# Editing a nanobody against a bacterial DUF6429 domain-containing protein

Target, a bacterial DUF6429 domain-containing protein: MEYDKDKVDEMTLALMFLVTSKQGDGGKAWRAFDLQTLHRLHAKGWLGEPKSREILVPVTPEGMKKAEELFRKHFQT

Starting nanobody (VHH), numbered sequentially along the chain: QVQLQESGGGLVQAGGSLRLSCAASGSIVSSMIMGWYRQAPGKQRELVAHSLTDGSIYYADSVKGRFTISRDNAKNTVYLQMNSLKPEDTAVYYCNAVEEISPLDSDDYWGQGTQVTVSS

Backbone model:
């Protein structure tokens, strides 16, 4: 099935806003998303490196801002 | 048990080109997320190029248009073609492989690195 990976990445990051704990300028989030999407988000500069066997993934300061922006855009009432 | 061996680094003048190679053993590159990272002295390791198993390819903004990641599945090898090199590209370049072990987790592998030095 062909699909828009950039849209998947944005929606995934938006939903990660709900599970991200703030730490300093960035955060940590539960990595319970598909591995390809997590690595695309890392390549986009929104996540730190998803590491083997770790249940949390770092969220960069840019990722924190983008996650909130996308969440508000798509889900805020 | 994937092992990665980088080669092709060296000294080159600004404006020049190099091709890095990453030969893999213990698994097939077509089944793994393959990437190139670099680390300059005193800096954090940064992602340079990423080739996902779904065919997606991503480049850091600082290298777009100059660097190309590619795969040769018959040789089980991944390449980084680096053109129009700048002194700022000077770093140790690392090959990275991510092998999915479940939908939510992976085994990550790293090569030993190859030095690229770009003189002005």
């Amino acid at each position: 099935m062909e699909y828009d990976k950039d849209k998947v990445d944005e929606m995934t990051l938006a939903l990660m806003f709900l599970v991200t704990s703030k730490q300093g300028d960035g955060g940590k989030a539960w990595r319970a998303f598909d591995l390809q999407t997590l690595h695309r988000l890392h390549a986009k500069g929104w996540l730190g490196e998803p590491k083997s066997r770790e249940i949390l993934v770092p969220v960069t300061p840019e990722g924190m801002k983008k996650a909130e922006e996308l969440f508000r855009k798509h889900f805020q009432t | 048990q994937v092992q990665l061996q980088e080669s092709g680094g060296g000294l080159v003048q600004a404006g020049g080109s190099l091709r890095l190679s990453c030969a893999a053993s213990g698994s097939i590159v077509s089944s793994m997320i393959m990437g190139w990272y670099r680390q300059a002295p005193g800096k954090q390791r940064e992602l340079v190029a990423h080739s996902l198993t779904d065919g997606s390819i991503y480049y850091a903004d600082s290298v777009k248009g100059r660097f190309t990641i590619s795969r040769d599945n018959a040789k089980n090898t991944v390449y980084l073609q680096m053109n129009s090199l700048k002194p700022e590209d000077t770093a140790v370049y690392y090959c990275n492989a991510v092998e999915e072990i479940s939908p939510l987790d992976s085994d990550d592998y790293w090569g030993q690195g190859t030095q690229v030095t770009v003189s002005s």

All structures and changes in binding described here are computed predictions, unconfirmed by measurement.

## Threonine 53 to valine, aspartate 54 to alanine

Applied to the starting nanobody, which serves as the first template, threonine 53 to valine with aspartate 54 to alanine is predicted to disfavor binding. Both edits remove polar groups from CDR2. Neither design settles into a reliable pose, so contacts cannot explain the loss. The template stays.

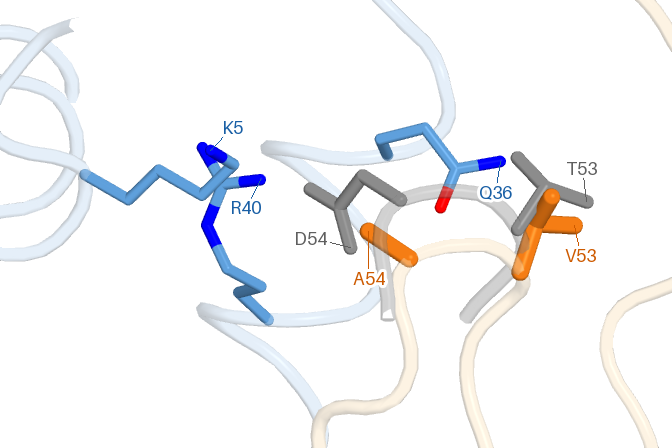
Threonine 53 to valine and aspartate 54 to alanine near target Lys5, Gln36 and Arg40, with old side chains gray, new ones orange and target residues blue. These views use one predicted model apiece and draw its polar contacts as dashes; the text counts only contacts that most of the models share.

## Aspartate 108 to asparagine

The aspartate 108 to asparagine variant probably binds the target better. A defined pose emerges, with Asn108 of CDR3 hydrogen bonding to the backbone of target Pro50. The amide can donate a hydrogen bond where a carboxylate cannot, and losing the negative charge may help beside target Glu49. This variant becomes the template.

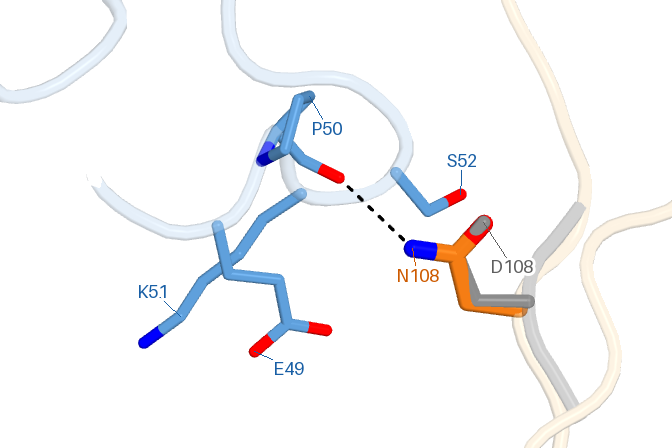
Aspartate 108 to asparagine, with target Glu49, Pro50, Lys51 and Ser52.

## Aspartate 54 to tyrosine, leucine 104 to phenylalanine

Modeled next is aspartate 54 to tyrosine with leucine 104 to phenylalanine, and the pair appears to impair binding severely. In the template, Asp54 forms salt bridges with target Lys5 and Arg40. Leu104, in CDR3, rests against target Ala32 and Phe33 and bonds through its backbone to Arg31. The variant has no dependable pose, perhaps from lost charge pairing or added bulk, and is dropped.

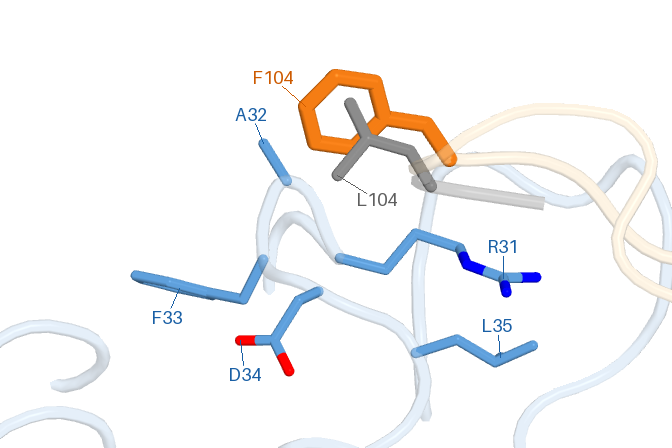
Leucine 104 to phenylalanine, with target Arg31 through Leu35.

## Leucine 104 to histidine

Scored leucine 104 to histidine. Predicted verdict: loss. A polar ring replaces the hydrophobic side chain lying against target Ala32 and Phe33, and the pose becomes uncertain. Histidine may pack less well there in this template, which is kept.

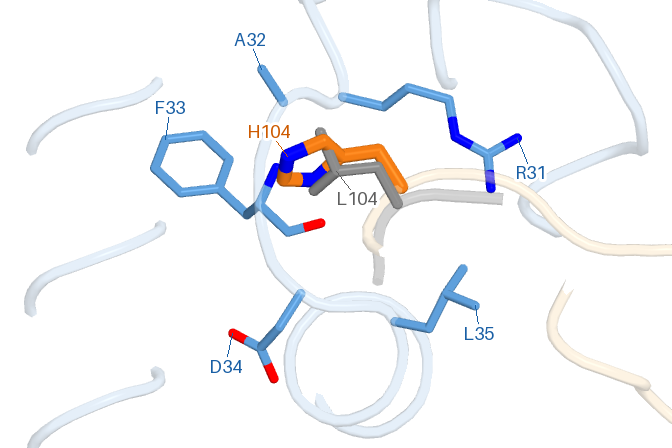
Leucine 104 to histidine, with target Arg31 through Leu35.

## Leucine 104 to histidine, aspartate 105 to asparagine

Applied to the template, leucine 104 to histidine with aspartate 105 to asparagine is predicted to favor binding. His104 keeps the contacts leucine made. Asn105 gives up a salt bridge with target Arg53 but still packs against it and bonds to its backbone, adding hydrogen bonds to target Arg31 and the Glu54 backbone.

Elsewhere, binder Thr53 gains a backbone hydrogen bond to target Gln36, and binder Ile101 meets target Arg53. Binder Tyr58 leaves target Arg40 and bonds to the Ala43 backbone, while binder Ser106 rearranges its backbone bonding with the target loop.

Since histidine alone lost ground, Asn105 makes the difference, plausibly because an amide both donates and accepts hydrogen bonds. Both edits enter the template.

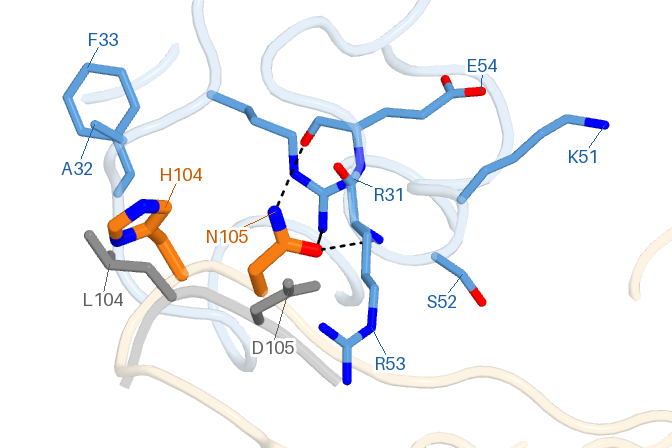
Leucine 104 to histidine and aspartate 105 to asparagine, with target Arg31 through Phe33 and Lys51 through Glu54.

## Asparagine 105 to aspartate, asparagine 108 to glutamate

The variant with asparagine 105 to aspartate and asparagine 108 to glutamate probably binds much worse. Two CDR3 amides that bonded to the target loop spanning Pro50 to Glu54 become carboxylates, and no reliable pose remains. That loop's backbone may need their hydrogen bond donors. Both asparagines stay.

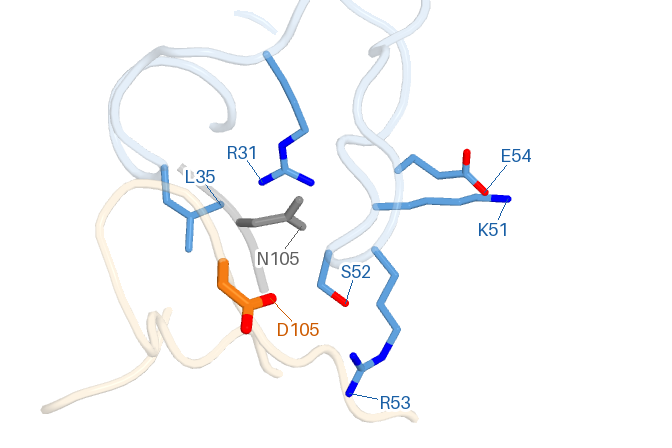
Asparagine 105 to aspartate, with target Arg31, Leu35 and Lys51 through Glu54.

## Asparagine 96 to arginine

Here the model carries asparagine 96 to arginine, which appears to impair binding greatly. Asn96, at the base of CDR3, only grazes target Glu49. Arginine could in principle pair with that acid, yet the pose is no longer credible. So faint a contact explains little, though crowding is possible. The edit is discarded.

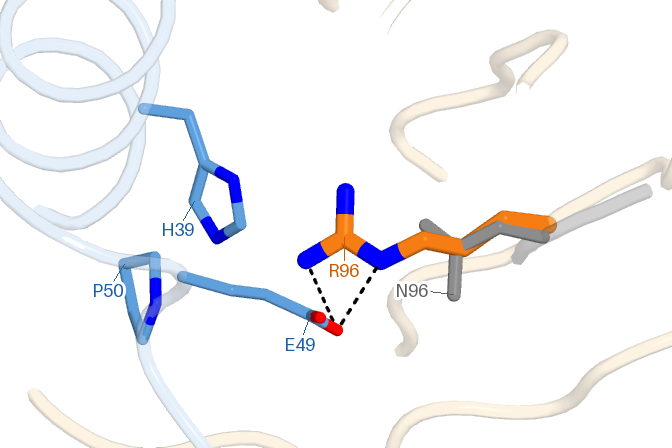
Asparagine 96 to arginine, with target His39, Glu49 and Pro50.

## Proline 103 to threonine, asparagine 105 to glutamine

Scored proline 103 to threonine with asparagine 105 to glutamine. Computed verdict: loss. Pro103 makes a backbone-to-backbone hydrogen bond with target Leu35, whereas Thr103 holds no lasting contact. Gln105 merely brushes target Arg53, without asparagine's hydrogen bonds. A looser CDR3 and an overlong amide could each contribute. The template stands.

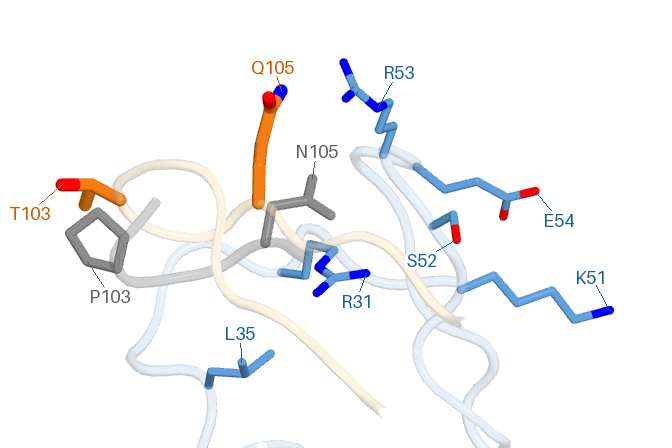
Proline 103 to threonine and asparagine 105 to glutamine, with target Arg31, Leu35 and Lys51 through Glu54.

## Asparagine 105 to tryptophan, serine 106 to phenylalanine

On the same template, asparagine 105 to tryptophan with serine 106 to phenylalanine strongly disfavors predicted binding. Ser106 normally sits against target Leu35 and pairs its backbone with that of Arg53, next to the Asn105 hydrogen bonds. Two large rings probably cannot fit where these small residues lie, and the variant finds no stable placement. Neither edit is kept.

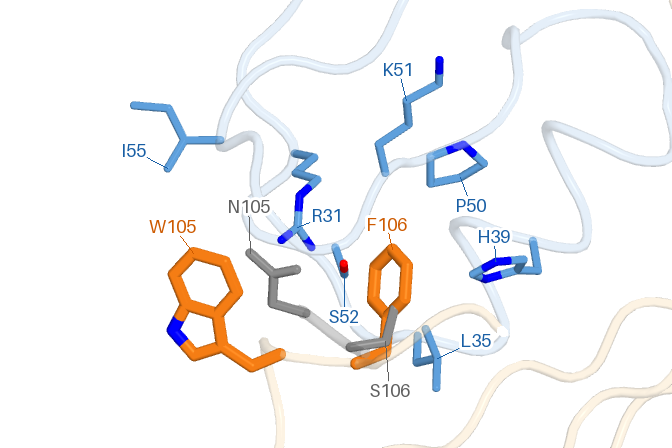
Asparagine 105 to tryptophan and serine 106 to phenylalanine, with target Arg31, Leu35, His39, Pro50 through Ser52 and Ile55.

## Proline 103 to phenylalanine, histidine 104 to leucine

The variant with proline 103 to phenylalanine and histidine 104 to leucine is expected to bind far worse. The original pair holds target Arg31 and Leu35 through backbone hydrogen bonds, and the variant has no trustworthy pose. Leucine made the same contacts as histidine in an earlier template, so suspicion falls on losing the rigid proline, although that edit is not isolated. The template is unchanged.

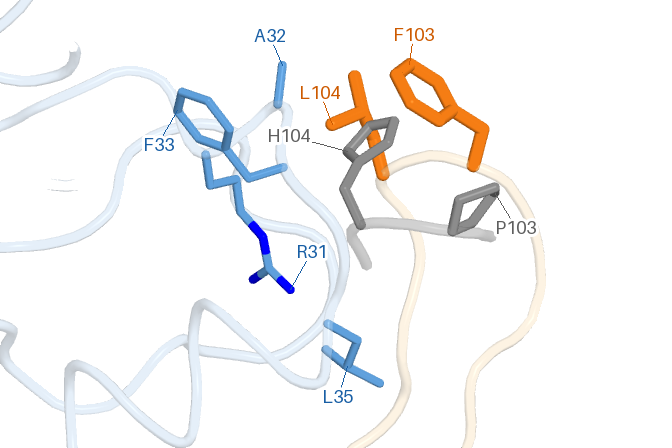
Proline 103 to phenylalanine and histidine 104 to leucine, with target Arg31, Ala32, Phe33 and Leu35.

## Tyrosine 58 to phenylalanine, valine 98 to leucine

Modeled together, tyrosine 58 to phenylalanine and valine 98 to leucine appear to impair binding sharply. Tyr58 in CDR2 packs against target Ala43 and bonds to its backbone, while Val98 in CDR3 lies against Leu35 and His39 of the target helix. One edit removes a hydroxyl, the other enlarges a packed side chain, and either might unsettle the pose, which is now undefined. Both are dropped.

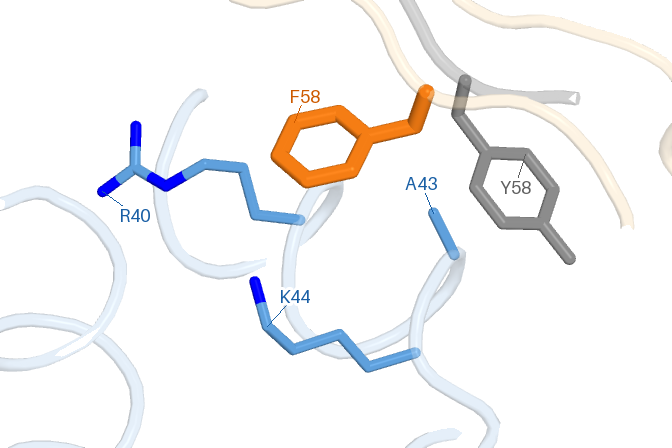
Tyrosine 58 to phenylalanine, with target Arg40, Ala43 and Lys44.

## Threonine 53 to serine

Scored threonine 53 to serine. Predicted verdict: large loss. Ser53 retains threonine's backbone and side-chain hydrogen bonds to target Gln36, and binder His104 even gains one to the target Phe33 backbone. The contacts do not account for the result, though the missing methyl group may matter for shape or packing. Thr53 stays.

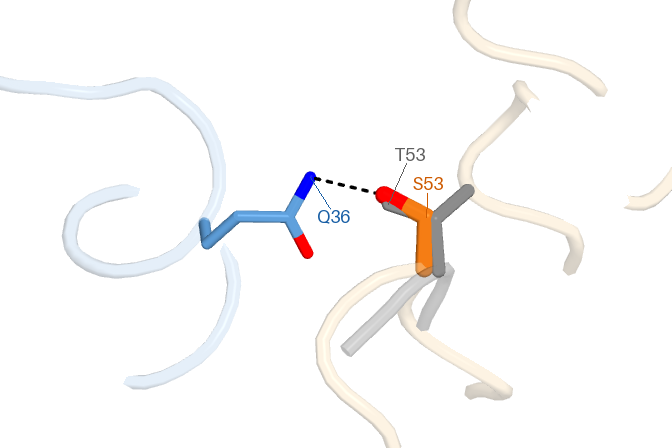
Threonine 53 to serine, with target Gln36.

## Serine 56 to asparagine

Applied to the template, serine 56 to asparagine is computed to disfavor binding heavily. Ser56 in CDR2 makes only glancing contact with target Lys5 and Arg40, yet the variant lacks a convincing pose. Those contacts offer little explanation, and the larger residue may instead disturb the CDR2 turn. Serine is retained.

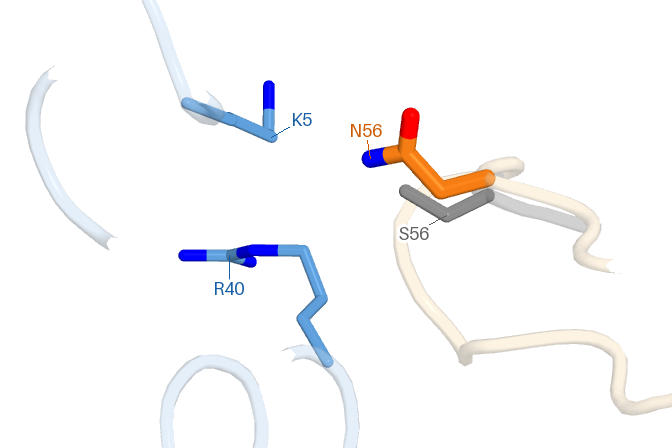
Serine 56 to asparagine, with target Lys5 and Arg40.

## Threonine 53 to proline, asparagine 108 to leucine

The variant with threonine 53 to proline and asparagine 108 to leucine probably binds much worse. Proline lacks threonine's hydroxyl and backbone NH and constrains the chain beside target Gln36. Leucine cannot reproduce the side-chain hydrogen bond to target Pro50. Either change could explain why no clear pose survives. The template holds.

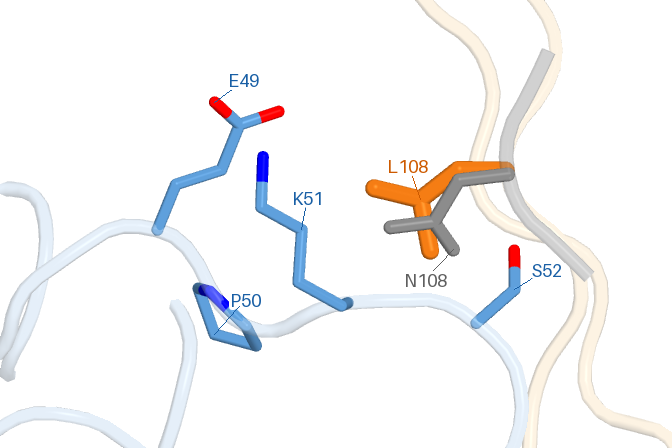
Asparagine 108 to leucine, with target Glu49 through Ser52.

## Asparagine 105 to glutamine, asparagine 108 to serine

This model combines asparagine 105 to glutamine with asparagine 108 to serine, and binding appears badly impaired. Gln105 only skims target Arg31 and Arg53. Ser108 keeps the backbone bond to target Ser52 but misses Pro50. Binder Ser106 picks up a hydrogen bond to target Arg31, but Pro103 loses target Leu35 and His104 loses target Phe33. Side-chain length seems to matter in seating CDR3, and both asparagines remain.

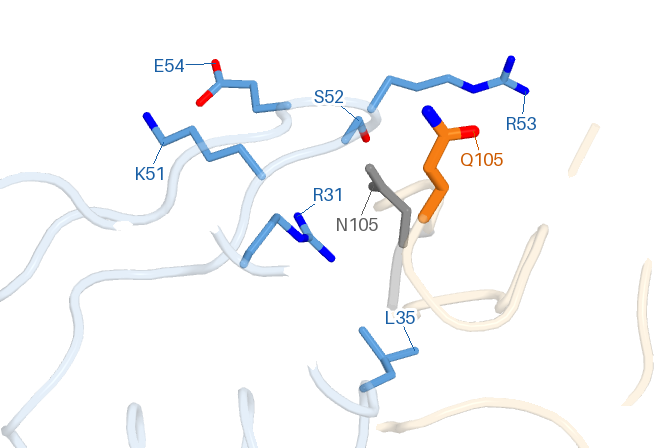
Asparagine 105 to glutamine, with target Arg31, Leu35 and Lys51 through Glu54.

## Asparagine 108 to glutamate

Scored asparagine 108 to glutamate. Computed verdict: large loss. The pose becomes unreliable with this edit alone, so it could account for the earlier loss alongside Asp105. Glutamate cannot donate a hydrogen bond to target Pro50 and probably repels target Glu49. Asn108 stays.

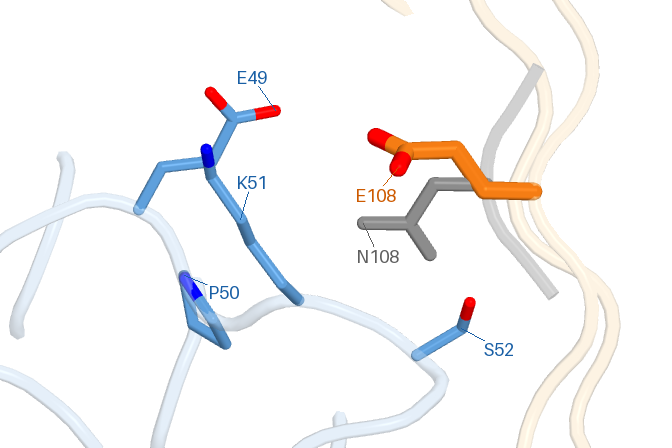
Asparagine 108 to glutamate, with target Glu49 through Ser52.

## Tyrosine 58 to histidine, asparagine 108 to aspartate

Applied to the template, tyrosine 58 to histidine with asparagine 108 to aspartate is predicted to disfavor binding strongly. His58 still packs against target Ala43 but loses the hydrogen bond. Asp108 trades the Pro50 bond for contacts with target Ser52 and sits close to the like-charged Glu49. The backbone bond of binder Ser106 also slips from target Arg53 to Ser52. Repulsion would fit the other acids seen at 108, though His58 may contribute. The variant is set aside.

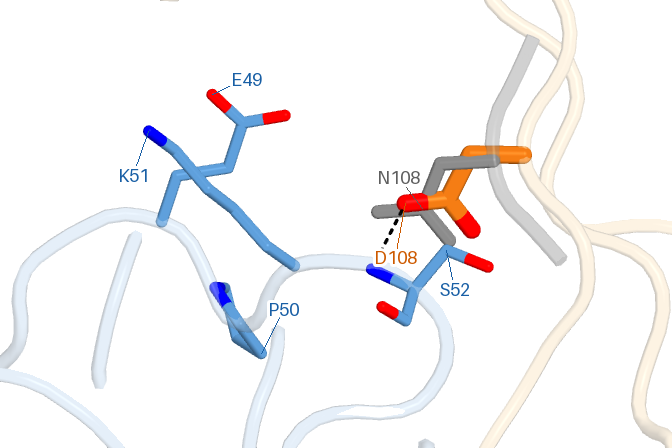
Asparagine 108 to aspartate, with target Glu49 through Ser52.

## Threonine 53 to phenylalanine, tyrosine 58 to asparagine

The variant with threonine 53 to phenylalanine and tyrosine 58 to asparagine probably binds far better. Phe53 gives up the side-chain hydrogen bond to target Gln36, keeps the backbone one, and packs against Leu35 and Gln36. Asn58 stays against target Ala43 without tyrosine's hydrogen bond, so that bond is dispensable here.

Binder Asp54 gains a backbone bond to target Gln36 while losing one to Lys5 and its salt bridge with Arg40, and binder Ile33 leaves target Gln36. Aromatic packing on the helix is a plausible source of the gain, but neither edit is tested alone. Both enter the template.

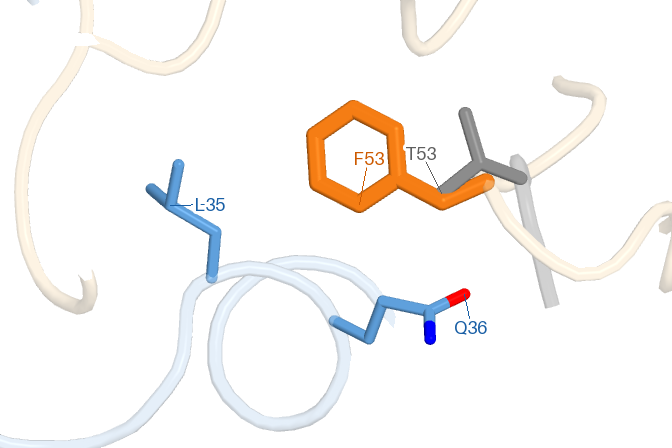
Threonine 53 to phenylalanine, with target Leu35 and Gln36.

## The resulting design

This last template is the best overall, with a confidently modeled interface and far better predicted binding than the start. It carries Phe53, Asn58, His104, Asn105 and Asn108.

Final sequence: QVQLQESGGGLVQAGGSLRLSCAASGSIVSSMIMGWYRQAPGKQRELVAHSLFDGSINYADSVKGRFTISRDNAKNTVYLQMNSLKPEDTAVYYCNAVEEISPHNSDNYWGQGTQVTVSS

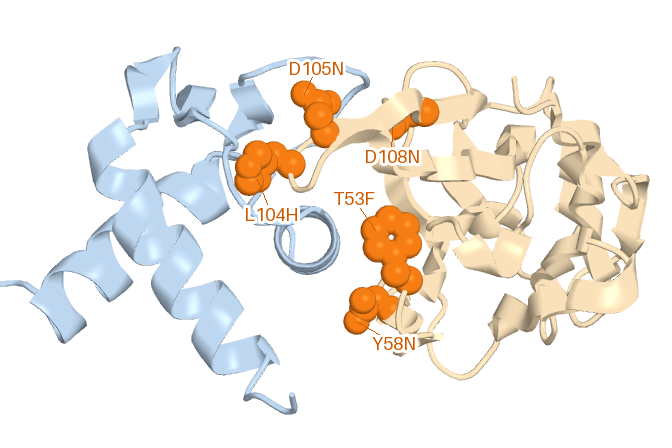
The final complex, with the target pale blue, the binder pale orange and side chains that differ from the start as orange spheres.

## What the target wants from a binder

The predictions favor short, neutral amides along the target loop from Glu49 to Glu54. Binder Asn105 and Asn108 hydrogen bond to its backbone, supported by a small Ser106. Binder Asp107 supplies a salt bridge to target Arg53, while Ile101 packs against that arginine and framework Trp110 against target Glu49. Nearby, the models favor keeping Pro103 bonded to target Leu35. His104 covers target Ala32 and Phe33, though histidine succeeds only in company with Asn105.

On the target helix from Leu35 to Ala43, the predictions mostly favor packing. Binder Phe53, introduced together with the compact Asn58, covers Leu35 and Gln36. Binder Ile33, His50 and Val98 meet target His39, Leu52 lies on Gln36 and Arg40, and Leu47 and Asn58 meet Ala43. Polar anchors come from binder Asp54 to target Lys5 and binder Tyr37 to target His42.

The predictions argue most clearly against an acid at binder position 108, and also against arginine at 96, serine at 53 and asparagine at 56. Replacing Pro103, lengthening Asn105 or putting large rings at 105 and 106 also fares poorly, though only paired edits test these. Preserved hydrogen bonds or an apparently complementary charge do not by themselves ensure better predicted binding.